# Designing a minibinder against a Butyrivibrio DUF2087 protein

The surface covered by the binder lay on a DUF2087 domain-containing protein from an unclassified Butyrivibrio. It consisted of a helical face, where acidic and hydrophobic side chains sat together, and flanking loops bearing tyrosines and charged residues.

Target sequence: MYSLHPEIFNTKILDIIQEESDESALQKKRDNQYRQKVLDAFFEYGRLKSIPTQKKKERIILEEIAKAFEMGRIYPEREVNLIIADFHDDFCTLRRDLIGERIMARDASGYWLIPPVQK

Starting binder, 77 residues: QNSEGQKARDDAEIAFLERMLAIMDAFMERYGPSLTSPEAMAALKAMFGLTPVEFKVLKRRYKRRLAELRDKRRRQQ

Predicted starting complex, target first:
């Protein structure tokens, strides 16, 4: 694979980057609007009204619940249950789904948030 | 049933929640948001009888209840 001439490469790449940046910003805006719509539909006064049946929507509410946990801290199951139960009575389902979506992890020592992958 | 009595009880609960949340906010400002230092945990147990997680959950419940009551009061005006 051959390198392009620097001037041509820089000009073409800048045009491509500008177009991708504009489209990326618009897509990010639509994603944020969708996320907020899901949160508004499923939460009331910071409490979850019902657990979404659609996986994309459930992921959004699980990410919101995860904000109640501190990164780098290991929680015993009792504390995890206390935190999640304040959001919804079916904390067992939500706890399992936090693990299944790999937002949290667990072992014999307890539960913790999985750090997000850096981009 | 007595709407005047219910409003008075709601107003009293609002005042209590506002005072409690101010106290809890000041505590977290003094000891940091994690509340996990030995000093913070000893103070938490002494003042509230709570662990850090219990304190944060209770604070969140108070915020929720306060928001509910403020909206109820607004709807009744």
């Amino acid at each position: 694979m051959y390198s392009l001439h620097p001037e041509i490469f820089n000009t073409k790449i800048l045009d491509i980057i500008q177009e991708e940046s504009d489209e990326s910003a618009l897509q990010k805006k639509r994603d944020n609007q969708y996320r907020q719509k899901v949160l508004d539909a499923f939460f009331e006064y910071g409490r979850l009204k019902s657990i979404p049946t659609q996986k994309k929507k459930e992921r959004i509410i699980l990410e919101e619940i995860a904000k109640a946990f501190e990164m780098g801290r290991i929680y015993p199951e009792r504390e995890v249950n206390l935190i999640i139960a304040d959001f919804h009575d079916d904390f067992c389902t939500l706890r399992r789904d936090l693990i299944g979506e790999r937002i949290m992890a667990r072992d014999a020592s307890g539960y913790w948030l999985i750090p997000p992958v850096q981009k | 049933q007595n709407s005047e009595g219910q409003k008075a009880r709601d107003d009293a609960e609002i005042a209590f929640l506002e005072r409690m949340l101010a106290i809890m906010d000041a505590f977290m400002e003094r000891y940091g948001p994690s509340l996990t230092s030995p000093e913070a945990m000893a103070a938490l147990k002494a003042m509230f009888g709570l662990t850090p997680v219990e304190f944060k959950v209770l604070k969140r419940r108070y915020k929720r209840r306060l928001a509910e009551l403020r909206d109820k009061r607004r709807r009744q005006q």

The binder met this surface mainly through helix 3, which ran from target Y75 and E79, past I83 and D86, to Y45. A binder loop reached toward target E70 and R73. Nothing was tested at the bench, so all structures and effects on binding were a model's predictions. Each mutant was built on the running best, initially the starting design, and compared with it.

1. A67->R + E68->D gave a large predicted loss. Both original residues lay late in helix 3 and rested against target Y45, and the mutant could not be placed reliably on the target. A bulky arginine or a shorter acid may have fitted that ring poorly, but their effects were not separated.

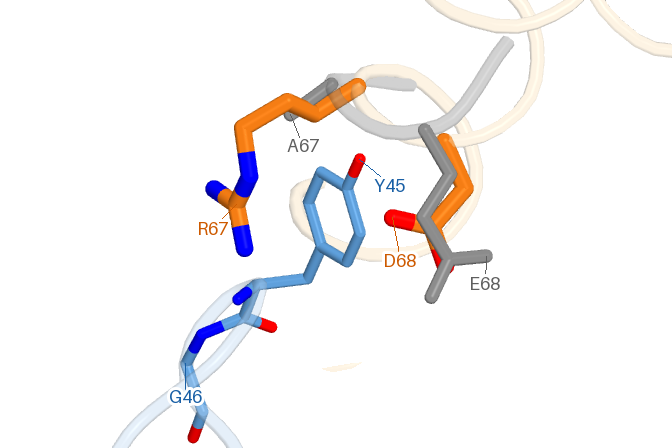
A67->R + E68->D near target Y45 and G46, with old side chains in gray, new ones in orange and target residues in blue. Throughout, dashed lines are the polar contacts of just the one model drawn; the description keeps to bonds found in a majority of the models.

2. With T36->D + V57->N + R64->M + E68->I, the modelled interface deteriorated sharply, leaving no dependable binding mode. Binder V57 had leaned on target I83 and D86, while binder R64 had formed a salt bridge with D86 and joined binder E68 against target Y45. A polar asparagine beside the target's isoleucine was one of several possible causes.

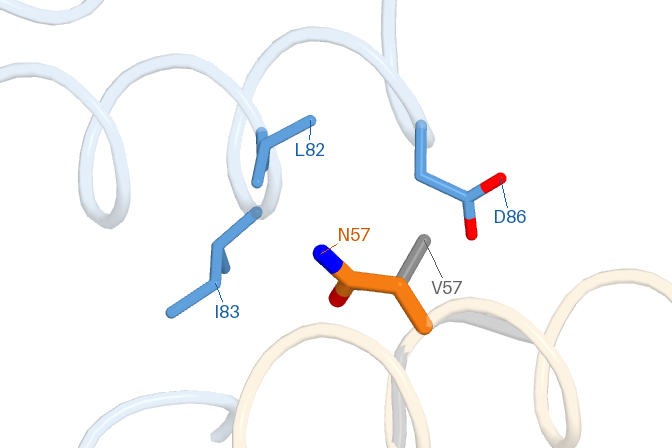
V57->N, overlaid on the earlier design's pose, with target L82, I83 and D86.

3. K56->R + R60->M + R61->Y + A67->N was predicted to be highly damaging. In helix 3, R60 and R61 had both paired with target D86, and R60 had also hydrogen-bonded to the backbone of target G46 and lain against target F87. Neutral methionine and tyrosine cannot form salt bridges, which may explain why no convincing complex emerged.

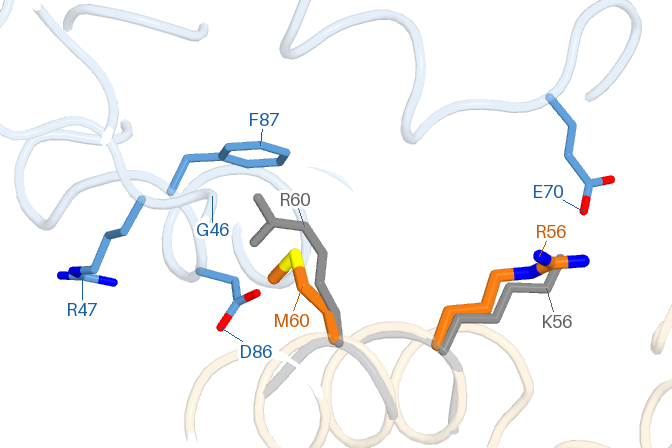
R60->M and K56->R, overlaid on the earlier design's pose, with target G46, R47, E70, D86 and F87.

4. T36->Y was expected to enhance affinity, and it became the running best. The small threonine in the binder loop had only grazed target R73. Tyrosine lay against target E70 and R73 and hydrogen-bonded to the latter, and its broad ring probably suited the carbon stems of these charged side chains. Binder K56 also ceased to sit near the like charge of R73.

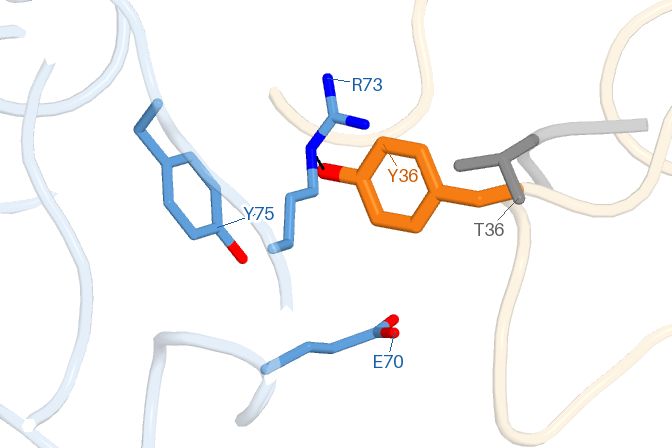
T36->Y with target E70, R73 and Y75.

5. L35->I was predicted to be tolerated, but it offered no gain and was not kept. This loop leucine had brushed target E70, whereas isoleucine made no lasting contact. The hydrogen bond from binder Y36 to target R73 also disappeared, suggesting that the tyrosine's value lay more in its packing.

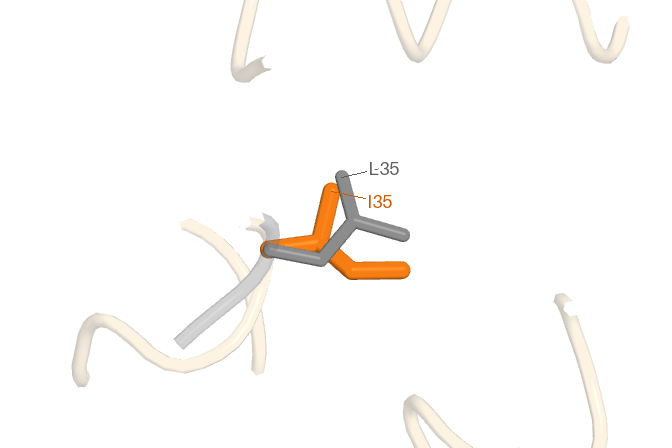
L35->I, with no target residue near enough to be drawn.

6. V53->F + R60->W + R64->N + E68->M was expected to hurt badly, and the mutant had no trustworthy placement. Binder V53, in helix 3, had nestled among target Y75, E79, L82 and I83, where phenylalanine may have been too large. Tryptophan at binder position 60 also gave up the charge pairing with target D86, so the blame remained uncertain.

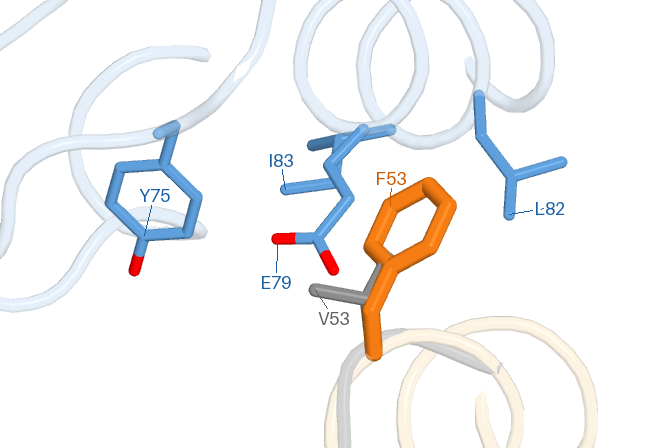
V53->F, overlaid on the earlier design's pose, with target Y75, E79, L82 and I83.

7. For V53->T + R64->T, the predicted loss was large, with no clear bound arrangement. Threonine resembles valine in shape, but would have brought a hydroxyl into the largely hydrophobic patch around target L82 and I83. At binder position 64 it was probably too short to reach target Y45 as arginine had. Either mutation could have been responsible.

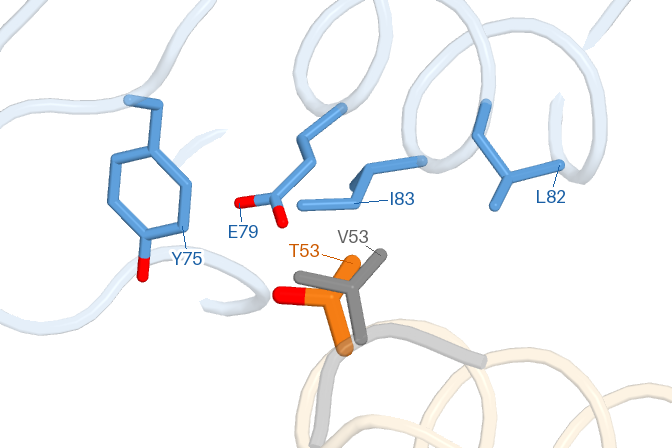
V53->T, overlaid on the earlier design's pose, with target Y75, E79, L82 and I83.

8. With K56->Q + Y62->H + A67->K + E68->Q, the modelled interface improved, and all four helix 3 mutations joined Y36 in the running best. Binder position 56 exchanged a salt bridge with target E70 for a hydrogen bond to the backbone of target A68, a natural partner for glutamine's amide. Binder K67 and Q68 stayed against target Y45, position 62 still had no stable contact, and binder Y36 lost its hydrogen bond to target R73. The new backbone bond may have contributed, but it was never tested alone.

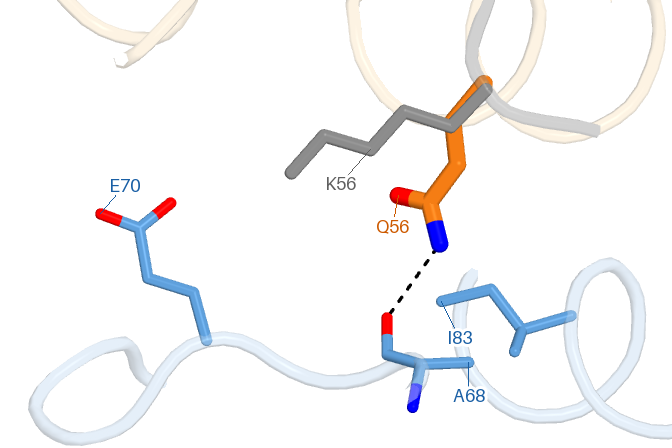
K56->Q with target A68, E70 and I83.

9. S34->Q + Y36->F + E54->N + K67->Q was expected to reduce affinity greatly, and no reliable complex was obtained. Binder E54, in helix 3, had formed a salt bridge with target R78 that asparagine could not keep. Phenylalanine retained the ring that had covered target E70 and R73, so the lost charge was perhaps a likelier cause, although none of the four could be excluded.

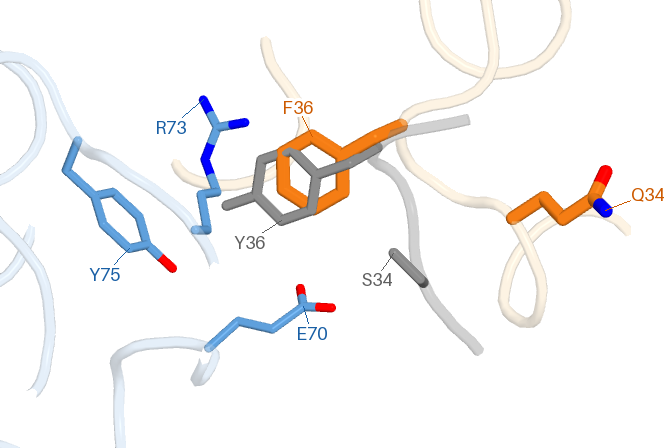
Y36->F and S34->Q, overlaid on the earlier design's pose, with target E70, R73 and Y75.

10. R9->A + R19->V was predicted to be advantageous, and both mutations were carried forward. These positions lay in binder helix 1 and had no persistent contact with the target before or after. The contacts therefore did not explain the gain.

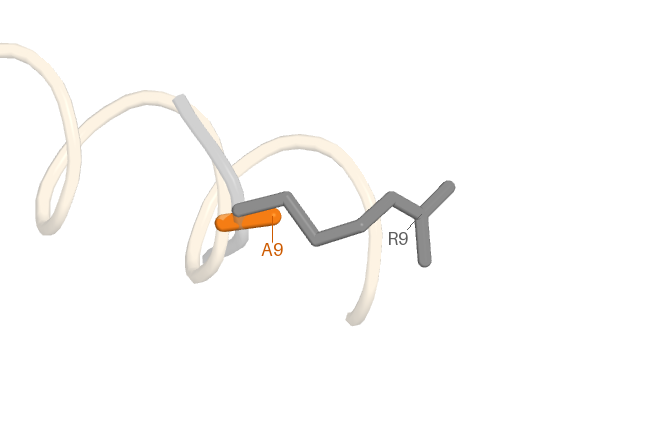
R9->A, with no target residue near enough to be drawn.

11. R60->E + R61->F brought a heavy predicted loss, and the binder's position became uncertain. Both arginines had been paired with target D86. The mutations removed those positive charges and introduced a negative one, probably turning attraction into repulsion.

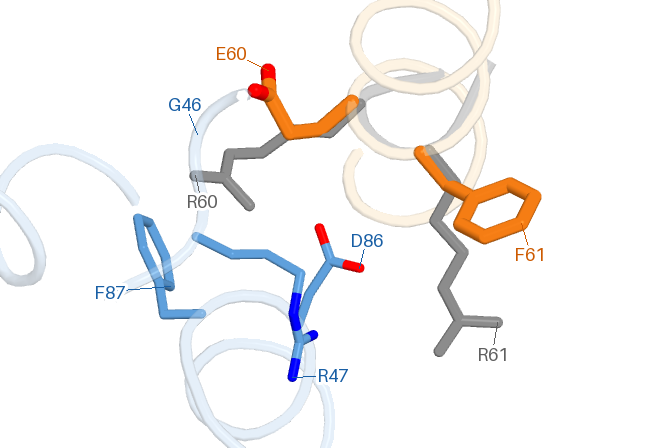
R60->E + R61->F, overlaid on the earlier design's pose, with target G46, R47, D86 and F87.

12. R61->E was predicted to be severely damaging. The arginine's contact had been its salt bridge with target D86, and reversing this single charge left no credible binding mode. This suggested that an acid was unwelcome beside D86, without showing whether a neutral residue would serve.

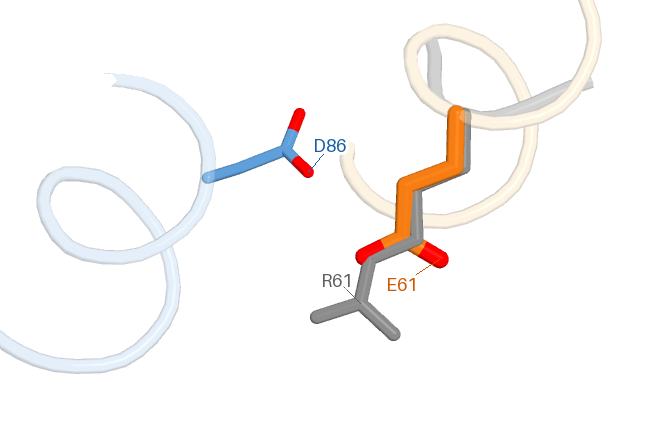
R61->E, overlaid on the earlier design's pose, with target D86.

13. R64->Y + Q68->M left predicted binding about the same, so the running best stood. Binder Y64 lay against target Y45 and G46, and binder M68 kept the contact with Y45. Position 64 lost its salt bridge with target D86, and binder R60 lost its bond to that residue's backbone. Aromatic packing and relief from the like charge of target R47 may have compensated.

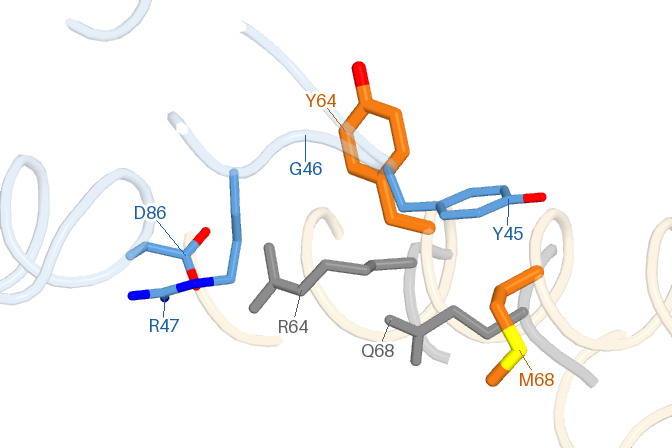
R64->Y + Q68->M with target Y45, G46, R47 and D86.

14. After V57->W + R60->A + R61->N + K67->L, the modelled interface deteriorated drastically and had no well-defined geometry. Alanine and asparagine could not replace the arginines' salt bridges with target D86. Tryptophan may also have crowded the spot where the compact binder V57 had touched that aspartate.

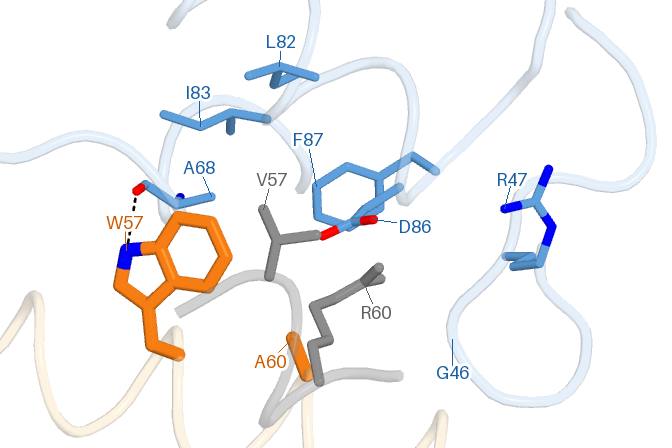
R60->A and V57->W with target G46, R47, A68, L82, I83, D86 and F87.

15. S34->T + V53->A + R60->E + R64->Y was expected to hurt considerably, and the mutant found no settled position. Tyrosine at binder position 64 had been tolerated in mutant 13, which pointed toward the other mutations. Alanine probably underfilled the patch by target L82 and I83, glutamate would have faced target D86, and the hydrogen bond from binder S34 to target E70 may have suffered too.

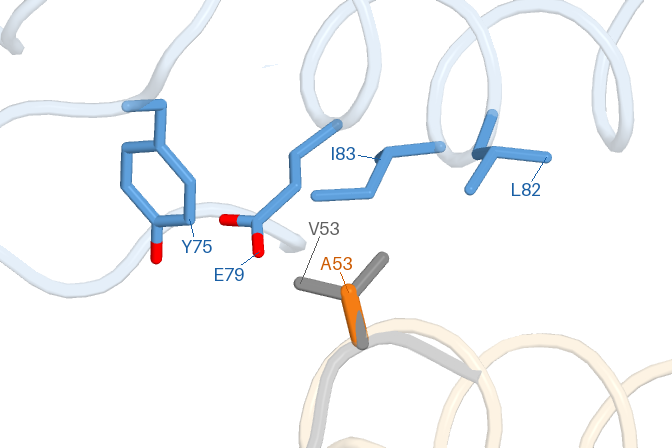
V53->A, overlaid on the earlier design's pose, with target Y75, E79, L82 and I83.

16. R60->E + D71->E produced a large predicted loss, with no dependable structure for the complex. Binder D71, late in helix 3, had touched and hydrogen-bonded to target Y45, and a longer acid might have disturbed that fit. Charge reversal beside target D86 seemed the stronger explanation, since every mutant lacking binder R60 fared much worse, although R60 was never changed alone.

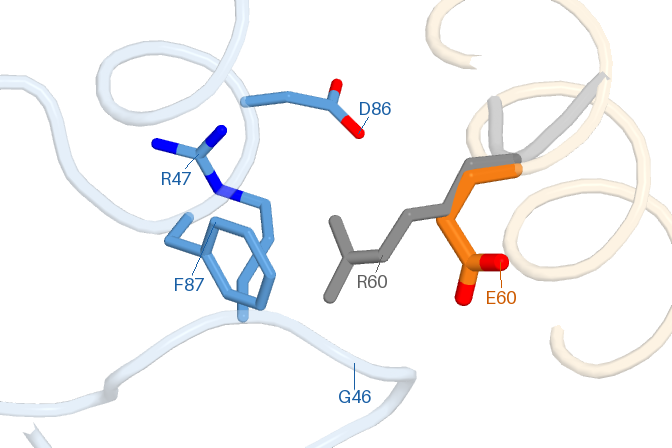
R60->E, overlaid on the earlier design's pose, with target G46, R47, D86 and F87.

The overall best was mutant 10, which carried R9->A + R19->V + T36->Y + K56->Q + Y62->H + A67->K + E68->Q. It represented a large predicted gain over the start, and its interface was modelled with confidence.

Final binder: QNSEGQKAADDAEIAFLEVMLAIMDAFMERYGPSLYSPEAMAALKAMFGLTPVEFQVLKRRHKRRLKQLRDKRRRQQ

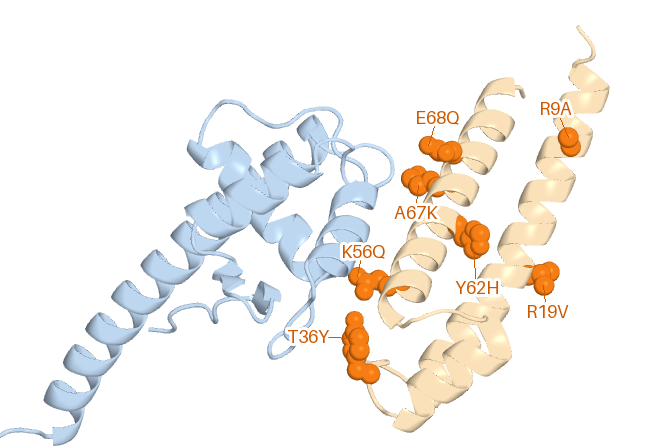
The whole final complex, with the target in pale blue, the binder in pale orange and side chains that differ from the start as orange spheres.

The predictions favored a binder helix presenting arginines at positions 60 and 61 to target D86, with R60 also reaching the backbone of target G46. Compact hydrophobic valines appeared to suit binder position 53, by target Y75, L82 and I83, and position 57, by D86. The clearest single gain came from tyrosine at binder position 36, lying across target E70 and R73. The favored design also had a glutamine at 56 bonded to the target backbone, and surrounded target Y45 with binder positions 64, 67, 68 and 71, where either arginine or tyrosine could serve at 64.

Above all, the predictions argued against placing acids opposite target D86. Less certainly, because these mutations always came with others, they disfavored neutral replacements for binder R60 and R61, larger, smaller or more polar side chains at 53, bulky or polar ones at 57, and removal of the acid at 54.